Biochemist: The target is a DUF2750 domain-containing protein from Geodermatophilaceae: MPFSRLERVAANKVRDAAFFPRVAEQGRCFTWGTDEGITPWEDRNGDTLLPFWPDEVSASSENQDDVEPGEKVLERPLDELGGSLRRWVDADVGIAVHPVDGNIAGTYSVREFATRLLHAVPADQRDSAQWVKDLAALARVLP

The starting minibinder is: MRWDFRRGRYRVRLTLTSDGRFAAAVYREPTERERRRPYRRRSAVFISDLSLEQVLAILERYLGA

In silico complex, binder last:
């Protein structure tokens, strides 16, 4: 049974709001890909999106019907992801947060994603890890 | 700087990043099921931090055969 537009918007907002604190606390998130790289999504405008989920079950539930040989859920520790985000900032890609049945909770530029993730880190932890420094470098907005 | 290459079922989008390296997004022709979904167009692979040699290997793998 299809959800109403208002119900879908509300569900997306809940997933979006919950994603960043959960990922910042647990220190990792999840995507799909192979040993070579991430399986990207392409939206209707032709823009490339890299999808991320807050847990393995959520990720595995989303791509069940279209798995190619060698594709699997990939855990992305923030210690590795921070450097990746810095490399992606000018690679013409965006970030799709917590898709469910093709409904993306939020779509962000790399800088917007880094900013939201950084703001979910407790203030007393923001000077402790390299990935936090990587996010801080990305979070600076330039006109 | 960005380049698009296409042959057969694949298209490769290359981007030169500011560190002098490359990112590649490889797209394949979507299945009928994928065409019906707004945000689940399955591409083959996205790879970043590539050297030119690695880019040439990607182009050969997906477009040269």
């Amino acid at each position: 049974m299809p959800f109403s537009r208002l119900e879908r918007v509300a569900a997306n907002k809940v997933r979006d709001a919950a994603f960043f604190p959960r990922v910042a606390e647990q220190g990792r998130c999840f995507t799909w890909g192979t040993d070579e790289g991430i399986t990207p999504w392409e939206d209707r405008n032709g823009d490339t999106l890299l999808p991320f989920w807050p847990d393995e079950v959520s990720a595995s539930s989303e791509n069940q019907d279209d798995v190619e040989p060698g594709e699997k859920v990939l855990e992305r520790p923030l210690d590795e992801l921070g450097g990746s985000l810095r490399r992606w900032v000018d690679a013409d890609v965006g970030i799709a947060v917590h898709p469910v049945d093709g409904n993306i909770a939020g779509t962000y530029s790399v800088r917007e994603f880094a900013t939201r993730l950084l703001h979910a880190v407790p203030a007393d932890q923001r000077d402790s890890a390299q990935w936090v420094k990587d996010l801080a470098a990305l979070a600076r907005v330039l006109p | 700087m960005r380049w698009d290459f296409r042959r057969g079922r694949y298209r490769v989008r290359l981007t030169l990043t500011s560190d002098g390296r490359f990112a590649a997004a490889v797209y394949r022709e979507p299945t009928e099921r994928e065409r019906r979904r707004p945000y689940r167009r399955r591409s083959a692979v996205f790879i970043s931090d590539l050297s030119l040699e690695q880019v040439l290997a990607i182009l050969e793998r997906y477009l040269g055969a």

Structural biologist: Every structure, and every effect of changing the sequence, is computed rather than measured.

Biochemist: What happens with Arg40Ser and Phe46Glu in the binder?

Structural biologist: Arg40 contacts target Trp41, Glu62 and Asn63, while Phe46 nestles among target Pro40, Leu50, Trp88 and Val93. The design scores far below the starting sequence, our reference. No reliable complex emerges, but burying a carboxylate in that hydrophobic pocket is probably costly.

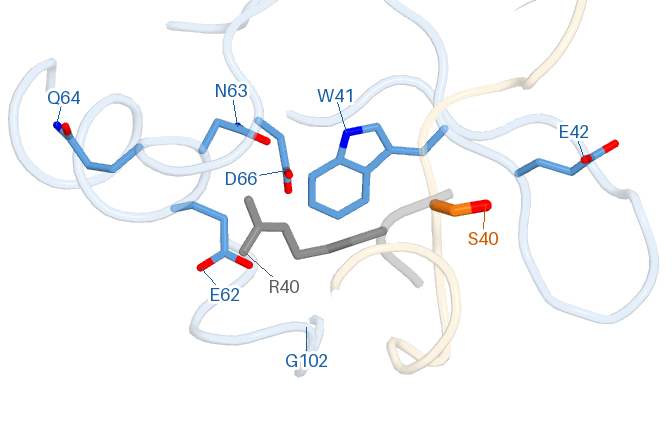
Arg40Ser near target Trp41, Glu62 and Asn63, with the old side chain gray, the new one orange and target residues blue. Dashes in these pictures mark polar contacts in a single prediction; the text counts only contacts that most of the models share.

Biochemist: And Arg11Met with Phe46Met?

Structural biologist: Arg11, on the second strand, forms a salt bridge with target Glu42; Phe46 fills the pocket from the fourth. This pair is strongly disfavored, and its placement is uncertain. The lost charge, the lost ring or both may matter.

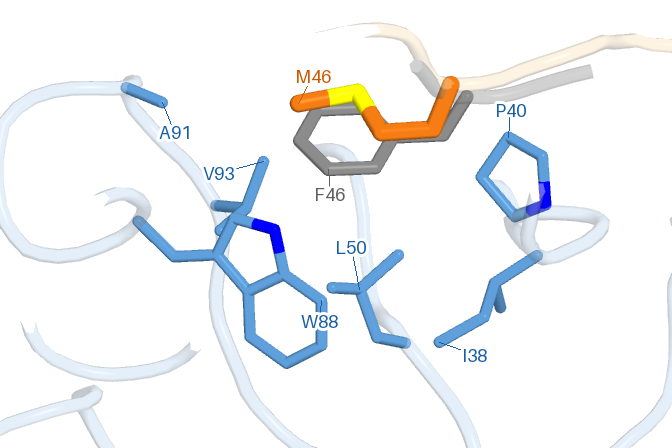
Phe46Met among target Pro40, Leu50, Trp88 and Val93.

Biochemist: What about Thr17Gln and Ile47Val?

Structural biologist: Both are strand positions: Thr17 rests against target Asp90 and Ala91, and Ile47 grazes target Glu36. The design scores below the reference, with no dependable structure to explain why.

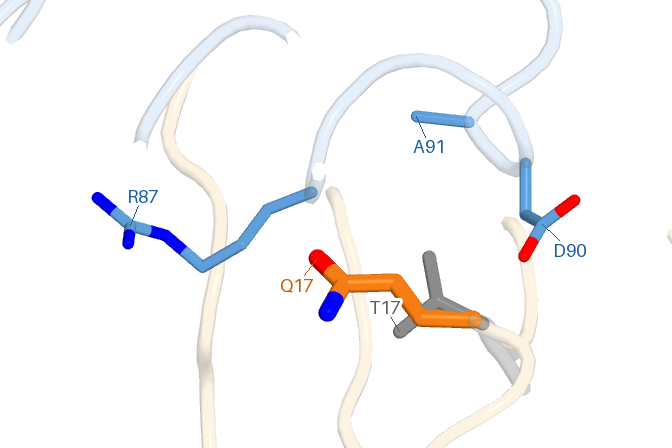
Thr17Gln beside target Arg87, Asp90 and Ala91.

Biochemist: How do Ser43Met and Phe46Tyr fare?

Structural biologist: Loop residue Ser43 lies against target Pro40, their backbones hydrogen-bonded, beside the pocket holding binder Phe46. The calculation disfavors the pair. The new contacts are uncertain; methionine may crowd the loop, or the pocket may resist a hydroxyl.

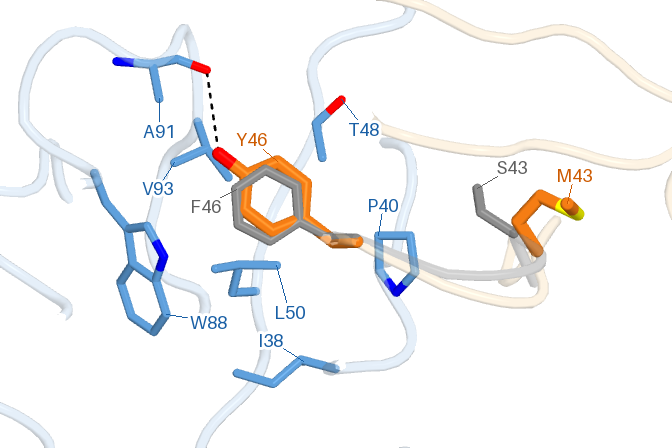
Phe46Tyr and Ser43Met near target Pro40, Leu50 and Trp88.

Biochemist: And Arg2Tyr with Tyr39Leu?

Structural biologist: Arg2, on the first strand, pairs with target Asp92, and loop residue Tyr39 leans on target Trp41. This scores below the reference and cannot be placed reliably. Losing either the salt bridge or the aromatic packing could be responsible.

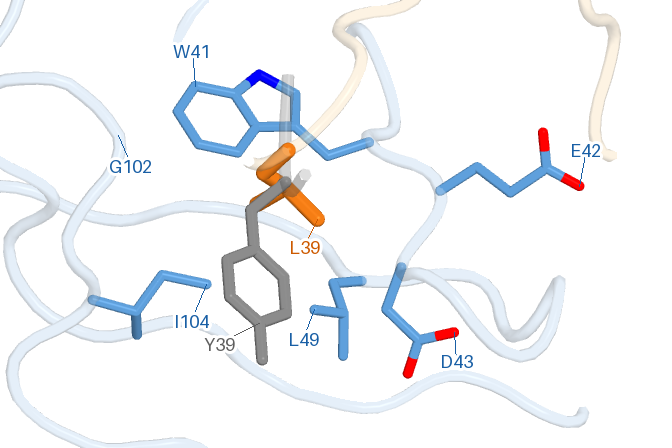
Tyr39Leu near target Trp41, Leu49 and Ile104.

Biochemist: What do Ser43Gly and Ala65Arg do?

Structural biologist: Ser43 sits against target Pro40, while terminal Ala65 has no lasting contact. The design scores far above the reference and replaces it. Gly43 keeps the backbone hydrogen bond, Arg65 finds no steady partner, and binder Tyr27 gains packing against target Pro40 and Thr48. Glycine may let the loop settle better, though neither substitution is tested alone.

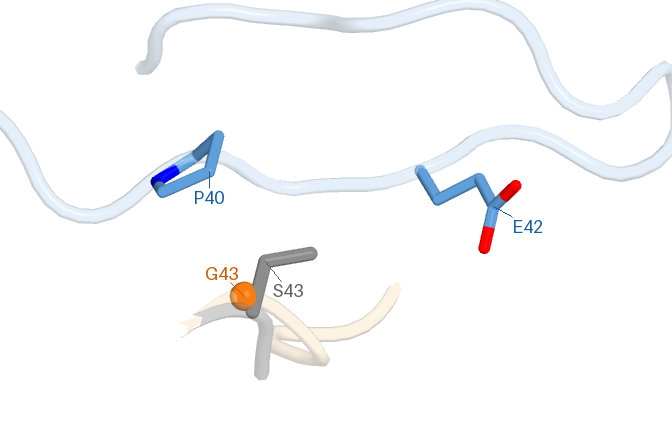
Ser43Gly beside target Pro40 and Glu42.

Biochemist: From there, what about Arg33Tyr and Arg42Lys?

Structural biologist: Helical Arg33 pairs with target Asp65, and loop residue Arg42 brushes target Pro40 and Glu42. The result is about level, so the reference stays. Tyr33 loses the salt bridge while Lys42 makes one with target Glu71, possibly an even trade.

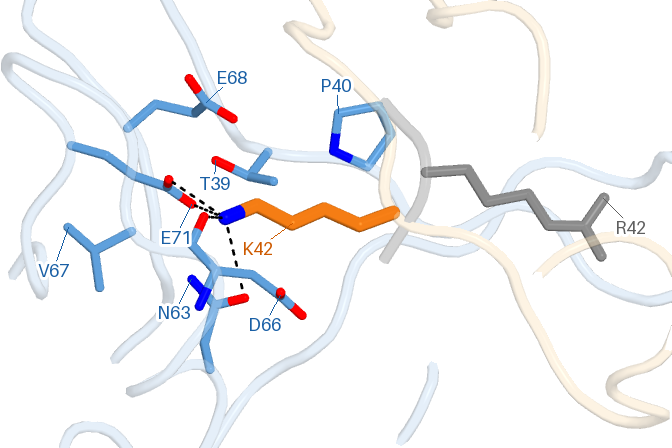
Arg42Lys near target Thr39, Asn63, Asp66 and Glu71.

Biochemist: And Tyr39Lys with Arg61Glu?

Structural biologist: Tyr39 now touches target Trp41, Asp43, Leu49 and Ile104; Arg61, in the second helix, pairs with target Glu36. The calculation has no real preference. Lys39 gives up that packing and Glu61 faces a like charge, but binder Arg40 picks up target Trp41 and Ile104, perhaps compensating.

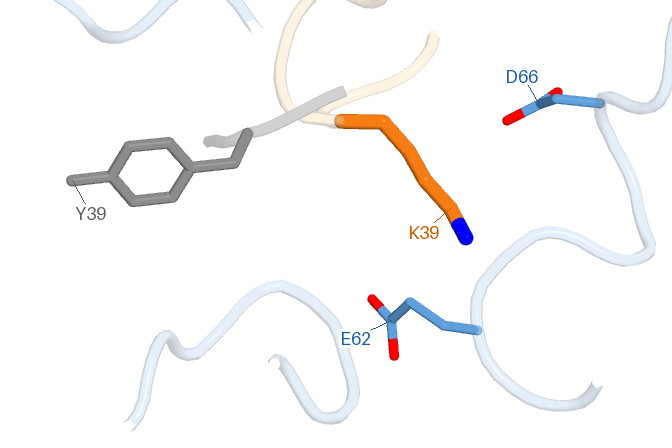
Tyr39Lys near target Glu62 and Asp66, with the old binder overlaid on the new pose.

Biochemist: What comes of Tyr27Phe and Ala44Leu?

Structural biologist: Tyr27, on the third strand, contacts target Pro40 and Glu42 and hydrogen-bonds to Thr48. Ala44 skims target Thr39 and Pro40. The design is favored and becomes the reference. Phe27 retains the packing, Leu44 reaches target Glu68, and binder Arg13 gains a salt bridge to target Glu42. The hydroxyl seems dispensable, although either substitution could supply the gain.

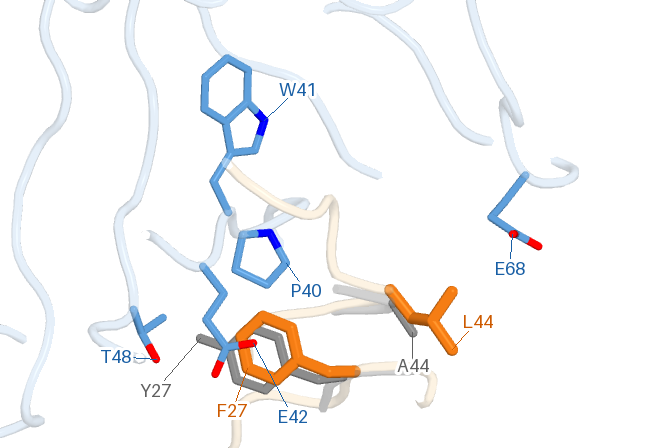
Tyr27Phe and Ala44Leu with target Pro40, Glu42, Thr48 and Glu68.

Biochemist: How about Val26Trp and Arg41Glu?

Structural biologist: Strand residue Val26 grazes target Pro40; loop residue Arg41 holds target Glu42 by a salt bridge and a backbone hydrogen bond. This scores far below the reference. Trp26 adds little contact, and Glu41 keeps the backbone bond but puts acid beside acid. Repulsion is a likely cause, though tryptophan's bulk may contribute.

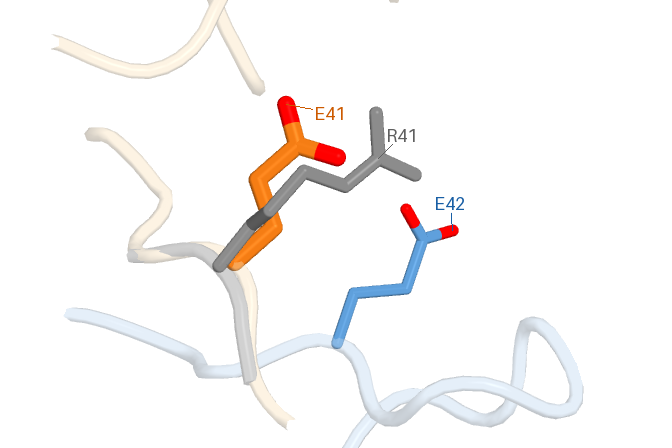
Arg41Glu beside target Glu42.

Biochemist: And Arg41Lys with Arg42Pro?

Structural biologist: Arg41 pairs with target Glu42, and Arg42 now engages target Asn63, Asp66 and Glu71. The score hardly moves. Lys41 merely rests against Glu42 and Pro42 has no steady partner, suggesting those arginine contacts are expendable.

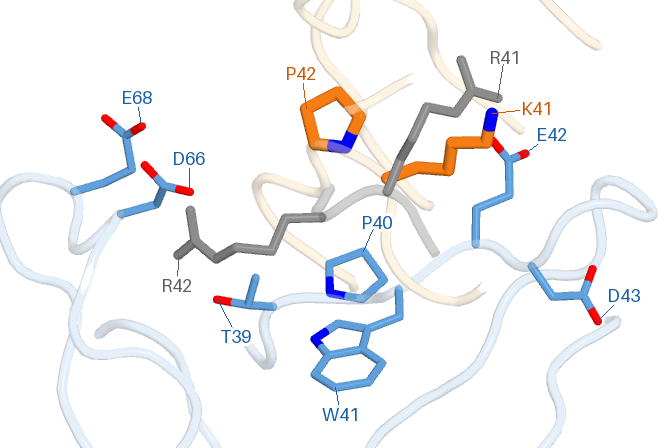
Arg42Pro and Arg41Lys near target Pro40, Glu42 and Asp66.

Biochemist: What about Arg40Gln and Val45Thr?

Structural biologist: Arg40 lies on target Trp41, and strand residue Val45 on target Glu36 and Gly37. The design roughly ties with the reference. Gln40 adds contacts with target Asp43, Gly102 and Ile104 while Thr45 loses packing, so the effects may cancel.

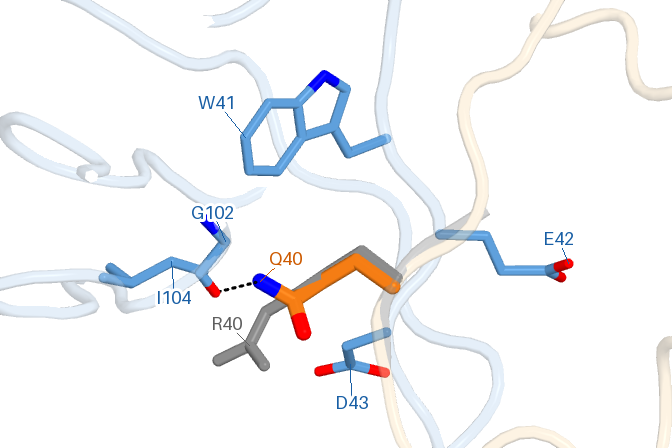
Arg40Gln among target Trp41, Asp43, Gly102 and Ile104.

Biochemist: And Ala23Ile with Arg42Glu?

Structural biologist: Ala23, on the third strand, just reaches target Ala91; Arg42 bonds to the target's Asp66 backbone and pairs with Glu71. The calculation disfavors this design. Ile23 gains packing against target Arg87 and Trp88, but Glu42 sits near target Asp66, where repulsion plausibly outweighs that.

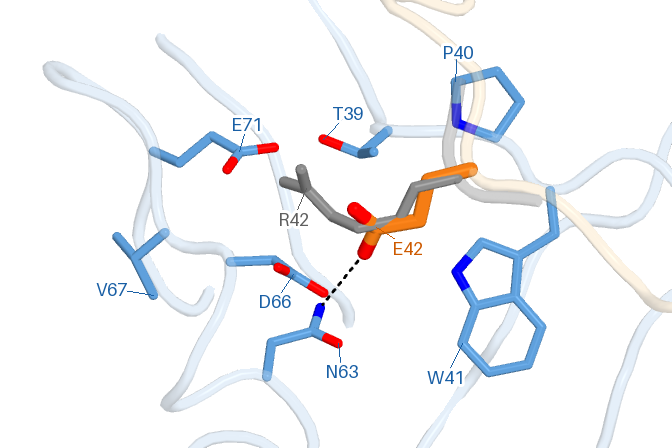
Arg42Glu near target Asn63, Asp66 and Glu71.

Biochemist: How do Tyr39Val and Arg42Asn fare?

Structural biologist: Here Tyr39 only brushes target Arg44, while Arg42 engages that same acidic patch. The design scores above the reference and takes its place. Val39 packs against target Trp41 and Ile104, Asn42 hydrogen-bonds to target Glu42, and binder Pro38 and Arg40 pair backbones with target Arg44 and Glu42. Together, the substitutions seem to align the loop with the target's strand.

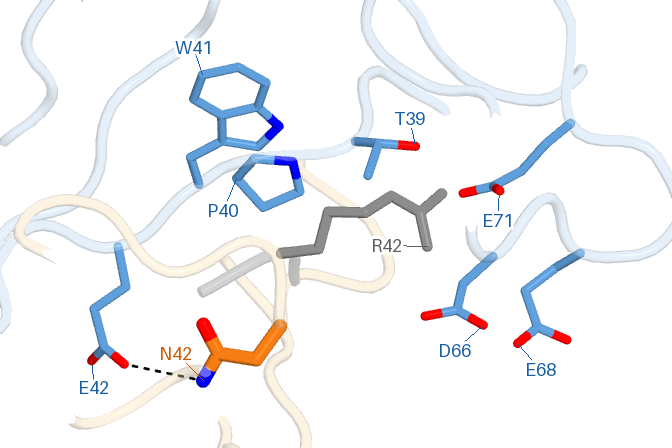
Arg42Asn near target Glu42, Asp66 and Glu71.

Biochemist: What happens with Thr17Gln and Arg41Lys?

Structural biologist: Thr17 touches target Asp90 and Ala91; Arg41 now lies on target Trp41 and pairs with Glu62. The score is essentially unchanged. Lys41 preserves those contacts, and Gln17 hydrogen-bonds to target Arg87 and Asp90, perhaps offsetting a bond lost between binder Ser48 and target Trp88.

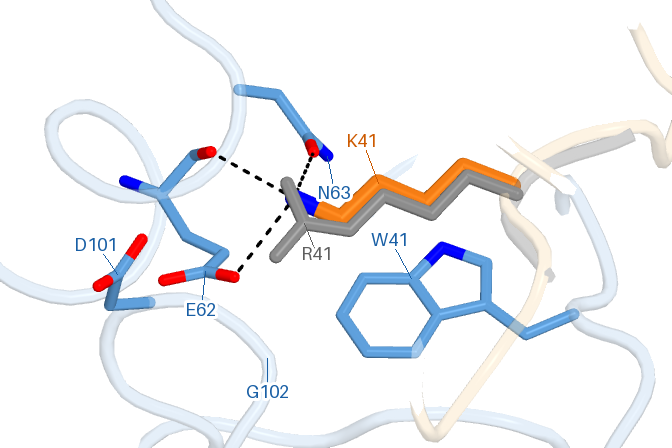
Arg41Lys beside target Trp41, Glu62 and Asn63.

Biochemist: And Thr15Val with Ile47Val?

Structural biologist: These strand residues meet target Ala91 and Glu36, respectively. The design is neither favored nor disfavored. Val15, shaped much like threonine, keeps its contact, while Val47 loosens a contact that probably matters little.

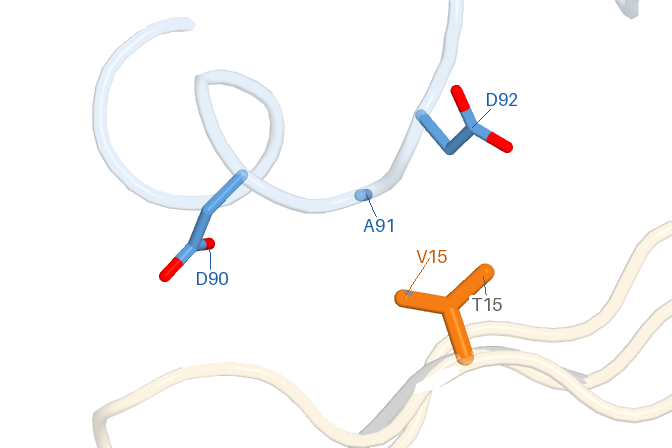
Thr15Val near target Asp90, Ala91 and Asp92.

Biochemist: What about Phe27Tyr and Leu44Glu?

Structural biologist: Phe27 covers target Pro40, Glu42 and Thr48; Leu44 now only skims target Thr39 and Pro40. This scores below the reference. Tyr27 trades packing against Thr48 for a hydrogen bond, and Glu44 makes little contact. The hydroxyl, or added negative charge near an acidic target, could be the cost.

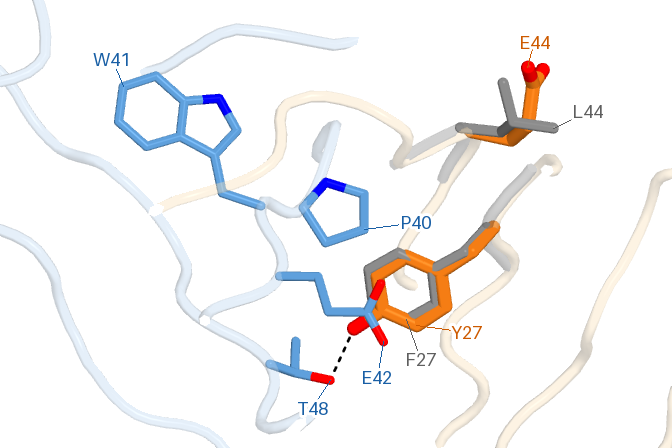
Phe27Tyr and Leu44Glu with target Pro40, Glu42 and Thr48.

Biochemist: And Arg36Leu with Arg41Lys?

Structural biologist: Helical Arg36 has no steady partner, and Arg41 contacts target Trp41 and Glu62. The design scores about level. The Leu36 backbone bonds to target Arg44, and lysine again appears to stand in for arginine.

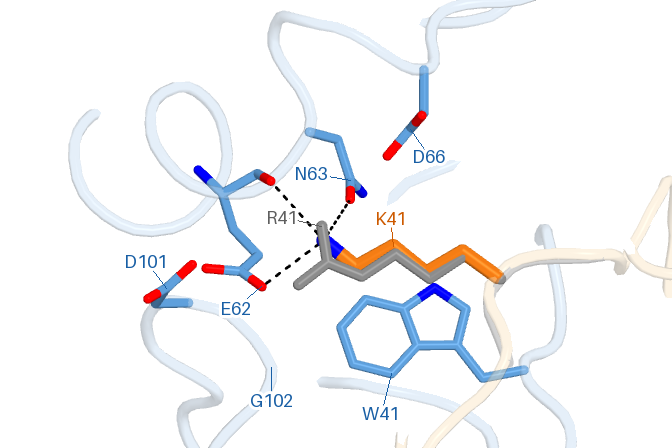
Arg41Lys near target Trp41, Glu62 and Asn63.

Biochemist: What do Ile47Tyr and Ser48Phe do?

Structural biologist: On the fourth strand, Ile47 touches target Glu36 and Ser48 hydrogen-bonds to target Trp88. There is no appreciable change in score. Tyr47 hydrogen-bonds to Glu36 and Phe48 lies against target Arg87 and Trp88, apparently a comparable set of interactions.

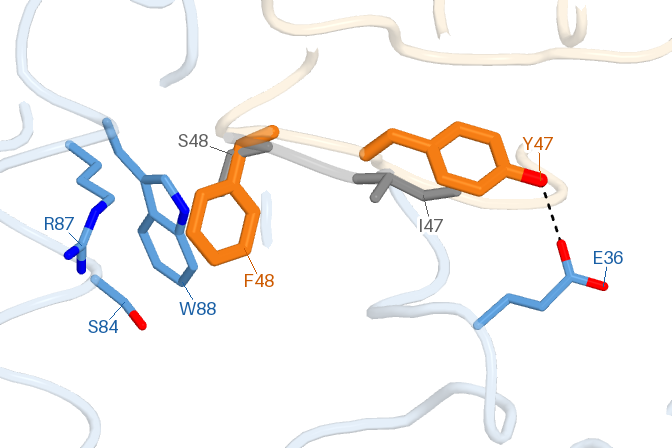
Ser48Phe and Ile47Tyr beside target Glu36, Arg87 and Trp88.

Biochemist: Which design is best overall?

Structural biologist: The one carrying Tyr27Phe, Tyr39Val, Arg42Asn, Ser43Gly, Ala44Leu and Ala65Arg. It scores far above the start, with a confidently predicted interface: MRWDFRRGRYRVRLTLTSDGRFAAAVFREPTERERRRPVRRNGLVFISDLSLEQVLAILERYLGR

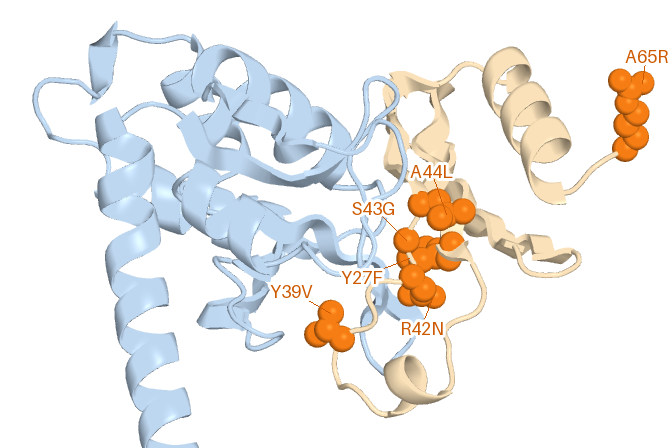
The final complex, with the target pale blue, the binder pale orange and side chains that differ from the start as orange spheres.

Biochemist: So what does this target want from a binder?

Structural biologist: The predictions favor phenylalanine at binder position 46, filling the pocket of target Pro40, Leu50, Trp88 and Val93, and another at 27, over target Pro40 and Thr48. They favor a loop that pairs backbones with the target, with compact hydrophobic Val39, neutral polar Asn42 and glycine at 43. Arginine or lysine suits binder position 41, and the best design keeps Arg2, Arg11 and Arg13 opposite target Asp92 and Glu42. Binder positions 15, 47 and 48 look more tolerant in that design.

The predictions disfavor designs that replace Phe46, put methionine at 43, or place glutamate at binder positions 41, 42 or 44. Extra contacts alone do not ensure a gain, and because the substitutions come in pairs, each single-position preference remains an inference.